The target was a HEAT repeat domain-containing protein from Nitrospirota, and the sequence used may represent a single domain of it. The binder was a nanobody (VHH) of 115 residues.

Target sequence: MVALGVPSVEKLIPALRDKDENVRKCAVLTLGRIKSSEAIDPLIQMLGDKDWFTRLTAAAALESIGDDRGREAIKPLLKDSDMVVKMRVERILAKWKKQPTSEPANA

Starting nanobody: QVQLVESGGALVQPGGSLRLSCAASGFTVSEQYMRWYRQAPGKEREWVAGMLPRTGGTSYEDSVKGRFTISRDDARNTVYLQMNSLKPEDTAVYYCNVLLDRSYWGQGTQVTVSS

Folding the sequences together gives this model.
């Protein structure tokens, strides 16, 4: 019944706004493991978090999901104010190749 | 209460331009990941563009890159989608979207690109 993880996603969304950075980080990591398309937008919201580690953790979670929306959304973090975030997002994007479109991309 | 109101949709010829607006109330657009989606008849709603909270970093679906630009006016609490070089495949109802405690959608605005 992993497909019924909707209650978990529903509970995790409020945790993304918790004042405690550890609660936010835990929520971000858990959403990344679920690998549901429902988690993409919540995780992208966290790319604007005040806490640098939360921003980085969200980018890694989006990489784990692998959806093109997430890949596009983390690109602005190449100009992040935190040097660690910038460096790690550079590495993430270098590894996270866009899926080849040589197959039926125009069909 | 949270409200999103899209406007600016029209019938245009291929190659034409439109600017869509999304007037928001009940929250501050600069604090949220703001998105444009579109839905063509008989298809699922698909993401088009997004703007990150705070920094305003933008992202786009591949088929609209270089043609569409998302922007916002924080003083007016409004998000825009500038659409240039429009193609028939851009024909859809366009929706503004935000995720707060739950996902909120506007009513949509129809864009039709036809010769």
């Amino acid at each position: 019944m992993v497909a019924l993880g909707v209650p978990s996603v529903e509970k995790l969304i409020p945790a993304l706004r918790d004042k405690d950075e550890n609660v936010r980080k835990c929520a971000v990591l858990t959403l990344g493991r679920i690998k549901s398309s429902e988690a993409i937008d919540p995780l992208i919201q966290m790319l604007g978090d005040k806490d640098w580690f939360t921003r980085l953790t969200a980018a890694a979670a989006l990489e784990s999901i692998g959806d093109d929306r997430g890949r596009e959304a983390i690109k602005p973090l190449l100009k992040d104010s935190d040097m660690v975030v910038k460096m790690r997002v550079e590495r993430i994007l270098a590894k996270w190749k866009k899926q080849p479109t040589s197959e039926p991309a125009n069909a | 209460q949270v409200q999103l109101v899209e406007s600016g949709g029209a019938l245009v010829q291929p190659g034409g331009s439109l600017r869509l607006s999304c007037a928001a109330s009940g929250f501050t657009v600069s604090e949220q990941y703001m998105r444009w989606y579109r839905q063509a008849p008989g298809k699922e709603r698909e993401w088009v563009a997004g703007m990150l909270p705070r920094t305003g970093g933008t992202s786009y679906e591949d088929s609209v890159k270089g043609r569409f630009t998302i922007s916002r006016d924080d003083a007016r609490n409004t998000v825009y989608l500038q659409m240039n070089s429009l193609k028939p495949e851009d024909t859809a109802v366009y929706y503004c979207n935000v995720l707060l405690d739950r996902s909120y959608w506007g009513q949509g605005t129809q864009v039709t690109v036809s010769s």

The site was largely helical, centred on target residues Asp41 to Gly48 and Arg69 to Leu77, and also took in Ile13, Arg17 and the loop residues Asp49, Lys50 and Lys98. Numbering ran sequentially along each chain and followed no antibody scheme. Each mutant was built on the best design so far, termed the template, and compared with it. All structures and binding outcomes were predicted by computation, and none was measured.

## Tyr33Trp

With tyrosine 33 changed to tryptophan in CDR1, predicted affinity rose above that of the starting design. Both residues lay against target Asp41, Ile44 and Gln45 and formed a backbone hydrogen bond to Gln45, but tryptophan added a hydrogen bond to Asp41. Binder Tyr37 gave up its own bond to Asp41, while binder Trp47 gained contact with target Glu72. The indole probably suited this patch by combining a broad face with a hydrogen-bond donor. This mutant became the template.

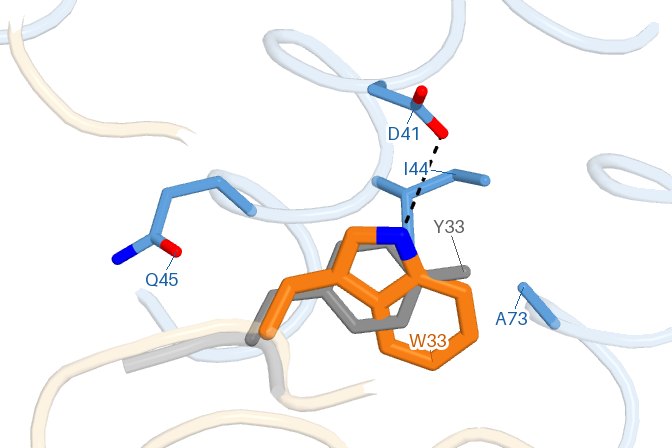
Tyrosine 33 (gray) to tryptophan (orange), with target Asp41, Ile44, Gln45 and Ala73 in blue. Only one of the repeated predictions is pictured each time, with dashes for its possible hydrogen bonds; the text follows the consensus of the predictions, so the two can differ.

## Gln32His

Glutamine 32 to histidine in CDR1 strongly disfavored predicted binding. Either side chain only grazed target Gln45, but the neighbouring binder Trp33 lost its hydrogen bond to target Asp41. The harm may therefore have been indirect, and glutamine was retained.

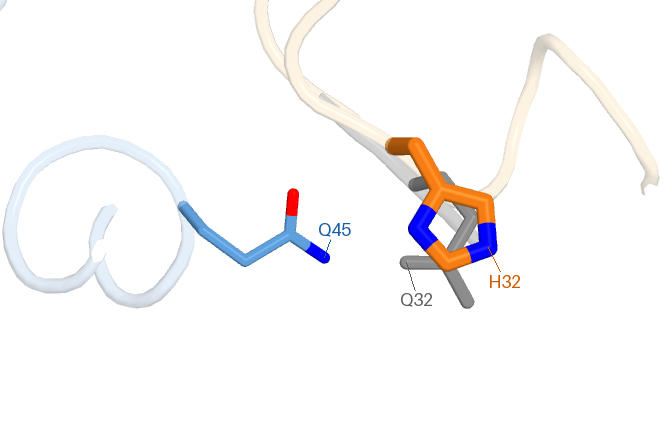
Glutamine 32 to histidine, beside target Gln45.

## Arg54His

Arginine 54 to histidine in CDR2 was expected to weaken binding greatly. Although close to the like charge of target Arg55, arginine had hydrogen-bonded to the target backbone at Gly48 and Asp49 and rested against Lys50. Histidine merely contacted Gly48, probably lacking the reach to make those bonds, and was discarded.

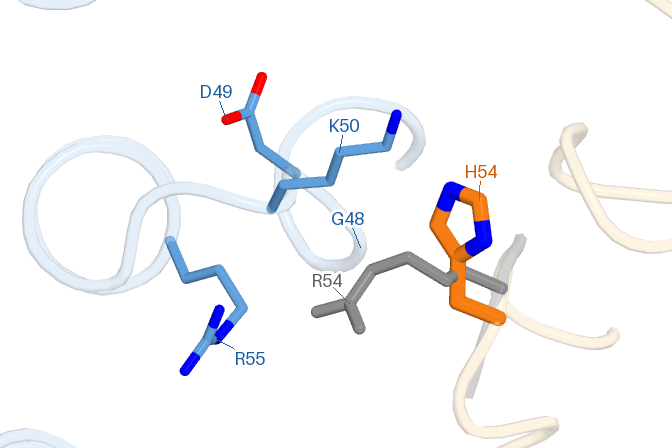
Arginine 54 to histidine, with target Gly48, Asp49, Lys50 and Arg55.

## Trp33Glu

Compared with the template, the mutant carrying tryptophan 33 to glutamate showed a large loss of predicted affinity. It could not be placed reliably on the target, so its contacts were unknown. Removing the indole from target Asp41, Ile44 and Gln45, and bringing a negative charge near Asp41, were both plausible causes.

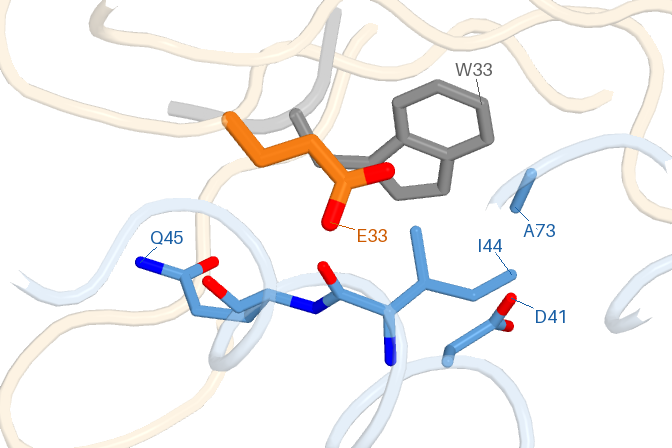
Tryptophan 33 to glutamate, with target Asp41, Ile44, Gln45 and Ala73.

## Gly57Arg

The modelled affinity of the glycine 57 to arginine mutant sank far below the template's. This CDR2 glycine had only brushed target Pro76, and the mutant gave no dependable bound structure. The loop may have needed glycine's backbone freedom or lacked room for a side chain.

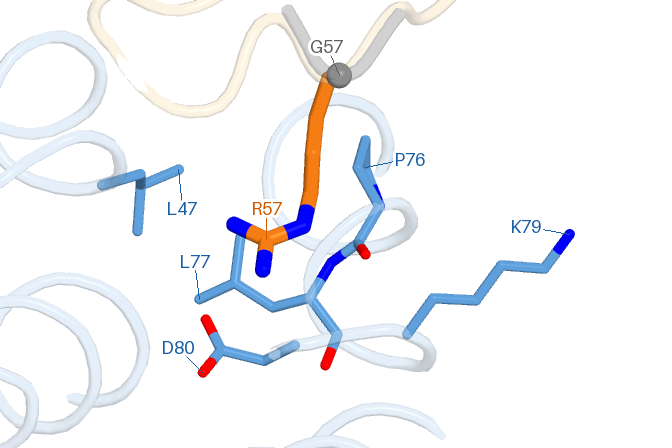
Glycine 57 to arginine, laid onto the template's pose near target Leu47, Pro76, Leu77, Lys79 and Asp80.

## Trp33Leu

Tryptophan 33 to leucine heavily disfavored computed binding. Leucine kept the contacts with target Ile44 and Gln45 but no longer engaged Asp41. Binder Glu31 and Tyr37 lost their hydrogen bonds to target Gln45 and Arg69, respectively, and binder Trp47 left target Glu72. New hydrogen bonds, from binder Gln32 to target Gln45 and from the binder backbone at Leu100 to target Arg17, did not compensate. Hydrophobicity alone appeared insufficient here.

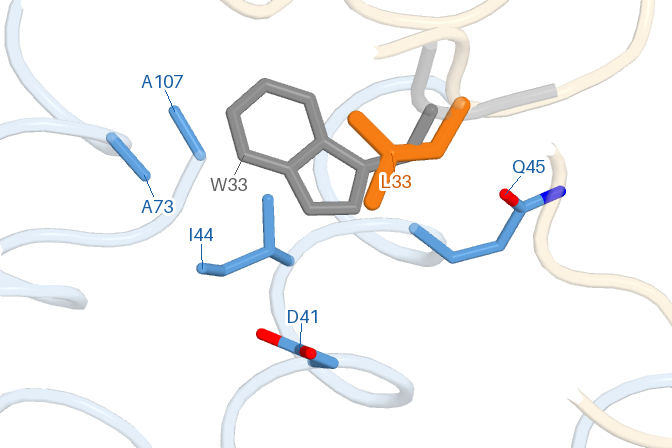
Tryptophan 33 to leucine, with target Asp41, Ile44, Gln45 and Ala73.

## Thr58Tyr

Threonine 58 to tyrosine in CDR2 was predicted to weaken binding severely. Threonine had made only marginal contact with target Pro76, and the mutant's placement was uncertain, so the contacts did not explain the loss.

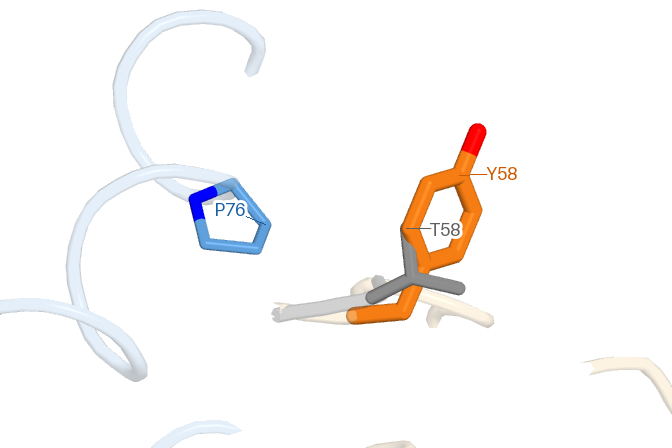
Threonine 58 to tyrosine, laid onto the template's pose beside target Pro76.

## Arg35Lys

Relative to the template, the binder carrying arginine 35 to lysine in CDR1 gained predicted affinity. Both side chains lay against target Asp41 and formed a salt bridge with it, so a positive charge remained paired with that acid. The unchanged contacts did not reveal why lysine fared better. The replacement was carried forward, giving a template with Trp33 and Lys35.

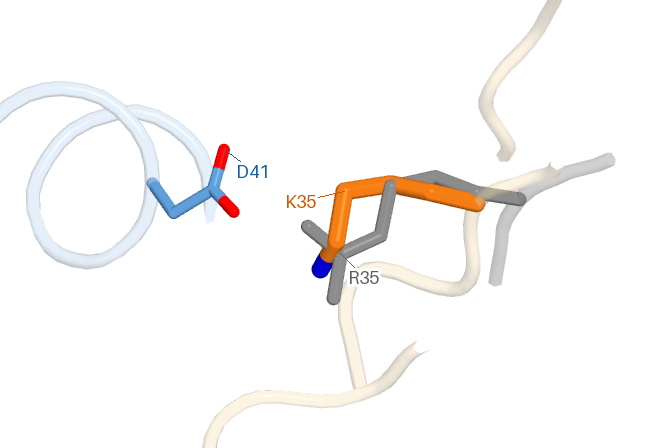
Arginine 35 to lysine, beside target Asp41.

## Thr55Ser

With threonine 55 changed to serine in CDR2, predicted affinity stayed about level with the template's. Neither residue touched the target consistently, so the lost methyl group probably mattered little. Threonine was kept.

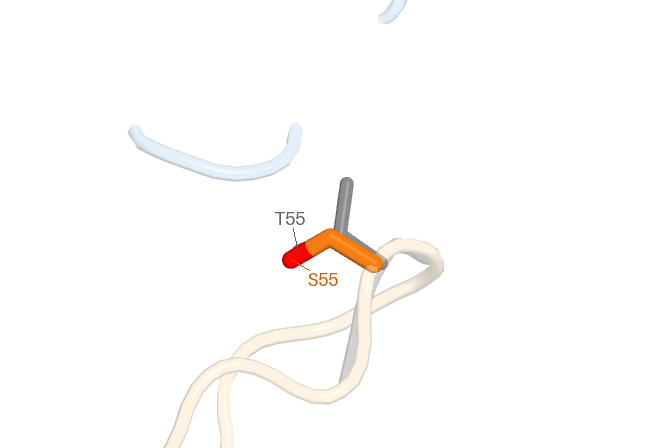
Threonine 55 to serine, with no target residue close enough to be drawn.

## Leu99Tyr

Leucine 99 to tyrosine in CDR3 had a roughly neutral influence on modelled binding. Tyrosine preserved the packing against target Asp41 and Pro42 but lacked leucine's backbone hydrogen bond to target Arg17. Binder Trp33 meanwhile exchanged its packing against target Gln45 for Ala73. The ring offered no evident advantage and was not adopted.

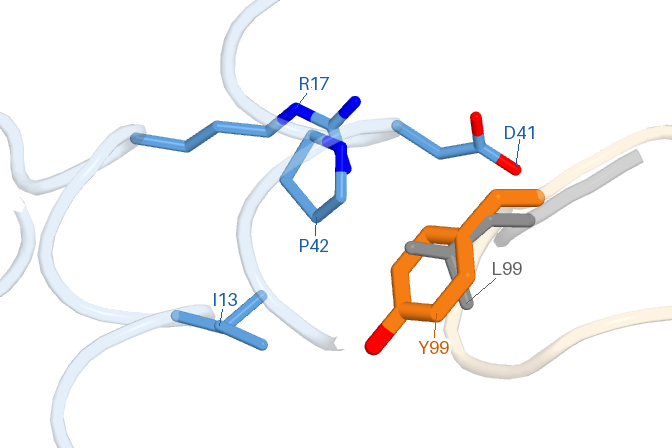
Leucine 99 to tyrosine, with target Ile13, Arg17, Asp41 and Pro42.

## Pro53Val

Proline 53 to valine in CDR2 was expected to impair binding greatly. Proline had rested on target Gln45, whereas valine only skimmed target Gly48. Since the two are similar in size, the loss suggested a role for proline's ring in shaping the loop.

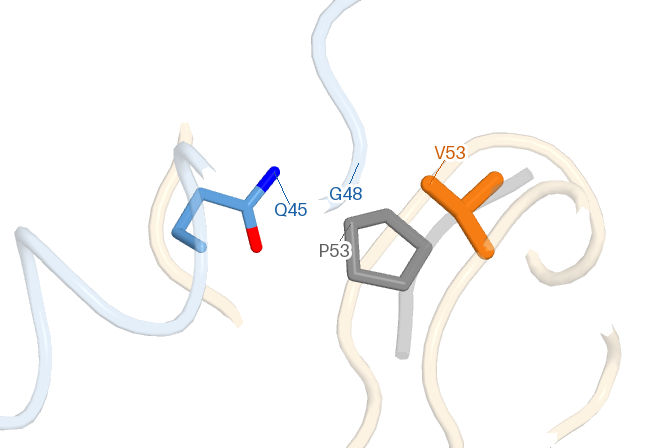
Proline 53 to valine, with target Gln45 and Gly48.

## Leu99Arg

Against the template, the leucine 99 to arginine mutant showed essentially no change in predicted affinity. Arginine formed a salt bridge with target Glu38 and still met Asp41, but gave up the contact with target Pro42 and the backbone bond to Arg17. Binder Trp33 also lost its packing against target Gln45. Gains and losses may have cancelled, and leucine stayed.

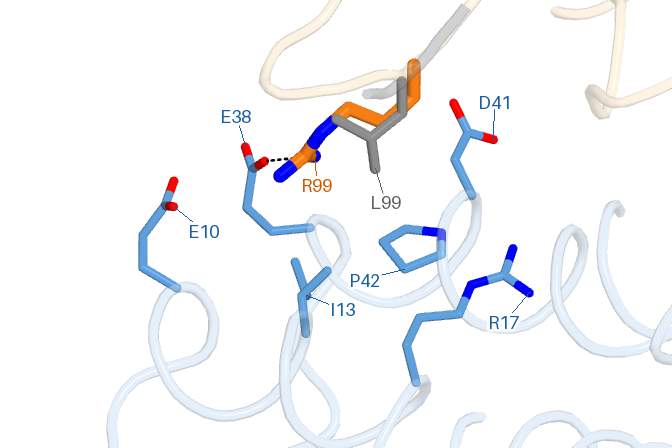
Leucine 99 to arginine, with target Arg17, Glu38, Asp41 and Pro42.

## Gly57Glu

The computed affinity of the glycine 57 to glutamate mutant fell far below the template's. Glycine had lain at the edge of target Pro76, and no trustworthy complex emerged with glutamate. Because opposite charges had now fared equally poorly, bulk or backbone conformation seemed a likelier cause than charge.

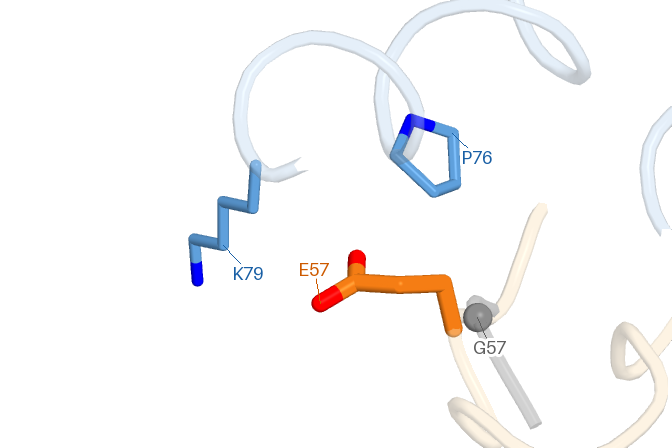
Glycine 57 to glutamate, with target Pro76 and Lys79.

## Trp33Val

Tryptophan 33 to valine strongly disfavored modelled binding. Valine still touched target Ile44 and Gln45, but lost all contact with Asp41 and the backbone bond to Gln45. Binder Glu31 and Pro53 also lost their interactions with Gln45, which binder Leu99 now touched, and binder Ser59 moved from target Glu72 to Pro76. The small side chain apparently could not span the patch that the indole had covered.

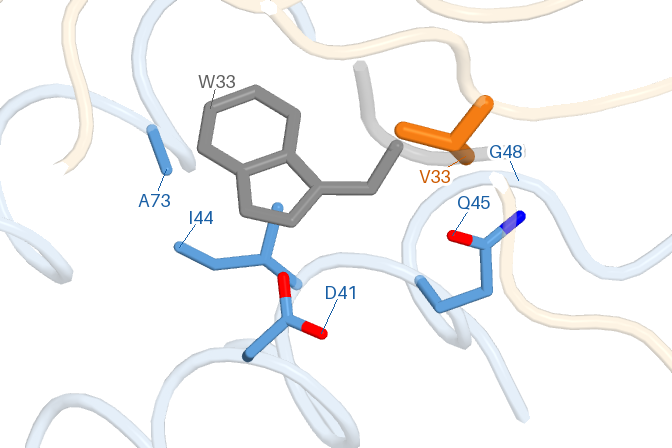
Tryptophan 33 to valine, with target Asp41, Ile44, Gln45, Gly48 and Ala73.

## Pro53Leu

Proline 53 to leucine was predicted to weaken binding sharply. The mutant's bound arrangement was too uncertain to show whether anything replaced proline's contact with target Gln45. As with valine, a nonpolar side chain seemed no substitute for a constrained backbone.

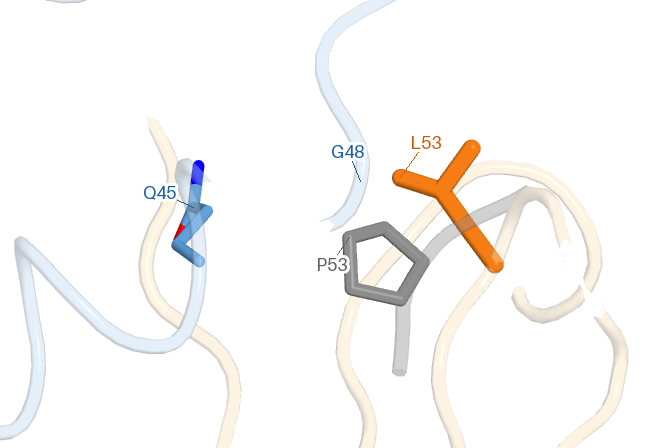
Proline 53 to leucine, with target Gln45 and Gly48.

## Leu99Ala

Compared with the template, the binder carrying leucine 99 to alanine showed little change in computed affinity. Alanine retained contact with target Asp41 alone, losing Pro42 and the backbone bond to Arg17. Those two interactions therefore seemed dispensable, although the template remained as it was.

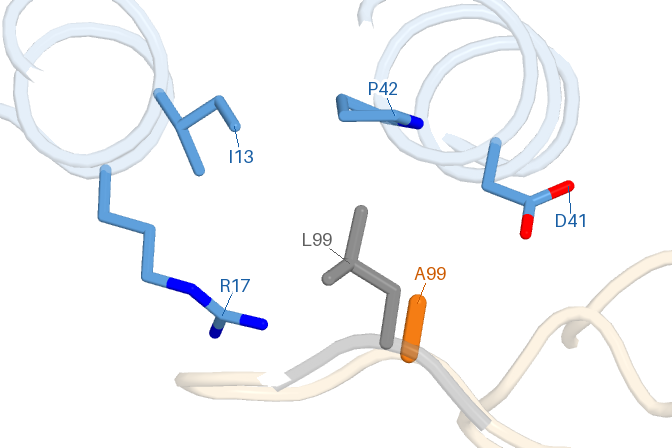
Leucine 99 to alanine, with target Ile13, Arg17, Asp41 and Pro42.

## Leu100Asn

With leucine 100 changed to asparagine in CDR3, expected affinity remained close to the template's. Leucine had only glanced off target Ile13 and Arg17, and the polar asparagine made no persistent contact, consistent with a peripheral position. The replacement was not kept.

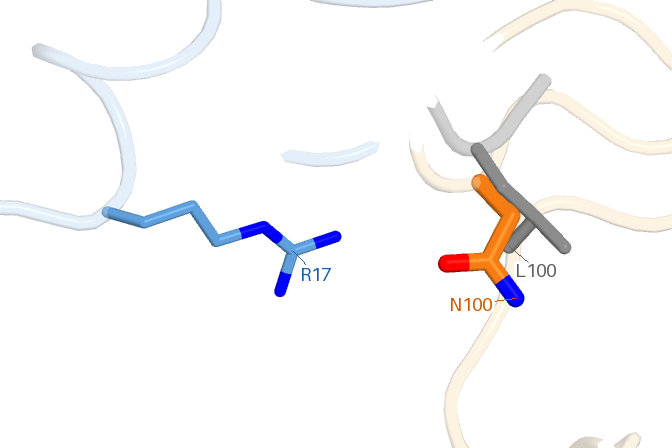
Leucine 100 to asparagine, beside target Arg17.

## Pro53Glu

Proline 53 to glutamate greatly disfavored predicted binding. It removed the ring that had lain against target Gln45, and no reliable binding mode was obtained. Since uncharged replacements had also done badly, the loss of proline was a simpler explanation than the added charge.

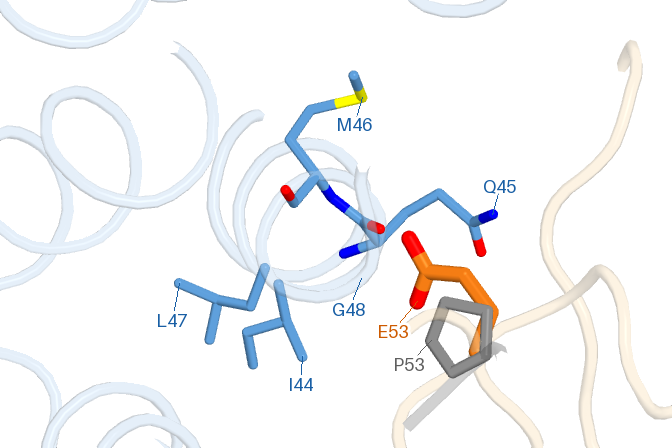
Proline 53 to glutamate, laid onto the template's pose near target Ile44, Gln45, Leu47 and Gly48.

## The resulting design and the target's preferences

The best design combined tyrosine 33 to tryptophan with arginine 35 to lysine. It was predicted to bind far better than the starting nanobody, and its interface was modelled with confidence.

Final nanobody: QVQLVESGGALVQPGGSLRLSCAASGFTVSEQWMKWYRQAPGKEREWVAGMLPRTGGTSYEDSVKGRFTISRDDARNTVYLQMNSLKPEDTAVYYCNVLLDRSYWGQGTQVTVSS

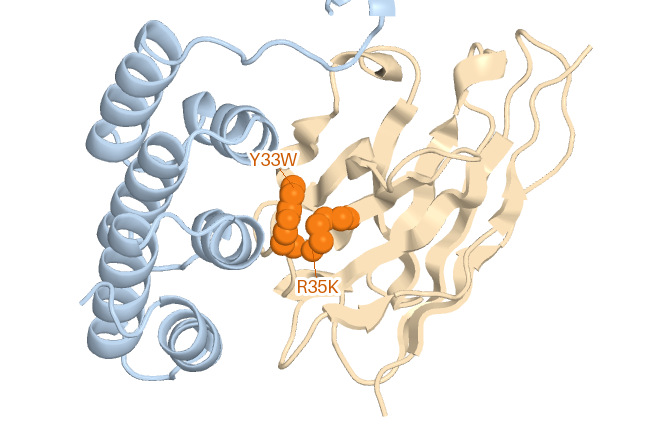
The final complex, with the target pale blue, the binder pale orange, and binder Trp33 and Lys35 as orange spheres.

The predictions favored a binder anchored by CDR1 on target Asp41, Ile44 and Gln45. Position 33 did best with tryptophan, which covered all three and hydrogen-bonded to Asp41, and position 35 with lysine as that acid's salt-bridge partner. In CDR2 they favored proline at 53, a long hydrogen-bonding arginine at 54 and glycine at 57. Binder Tyr37, Trp47, Leu52 and Ser59 extended the interface across target Leu47, Arg69, Glu72 and Pro76, while binder Asp62 and Lys65 formed salt bridges with target Lys98 and Glu72, though none of these positions was varied.

Binder positions 55, 99 and 100 tolerated the replacements tried without benefiting from them, even when a new salt bridge appeared. The predictions argued against aliphatic or acidic residues at 33, histidine at 54 and replacing Pro53. They also argued against histidine at 32, long charged side chains at 57 and tyrosine at 58, all positions that were sensitive despite scarcely touching the target.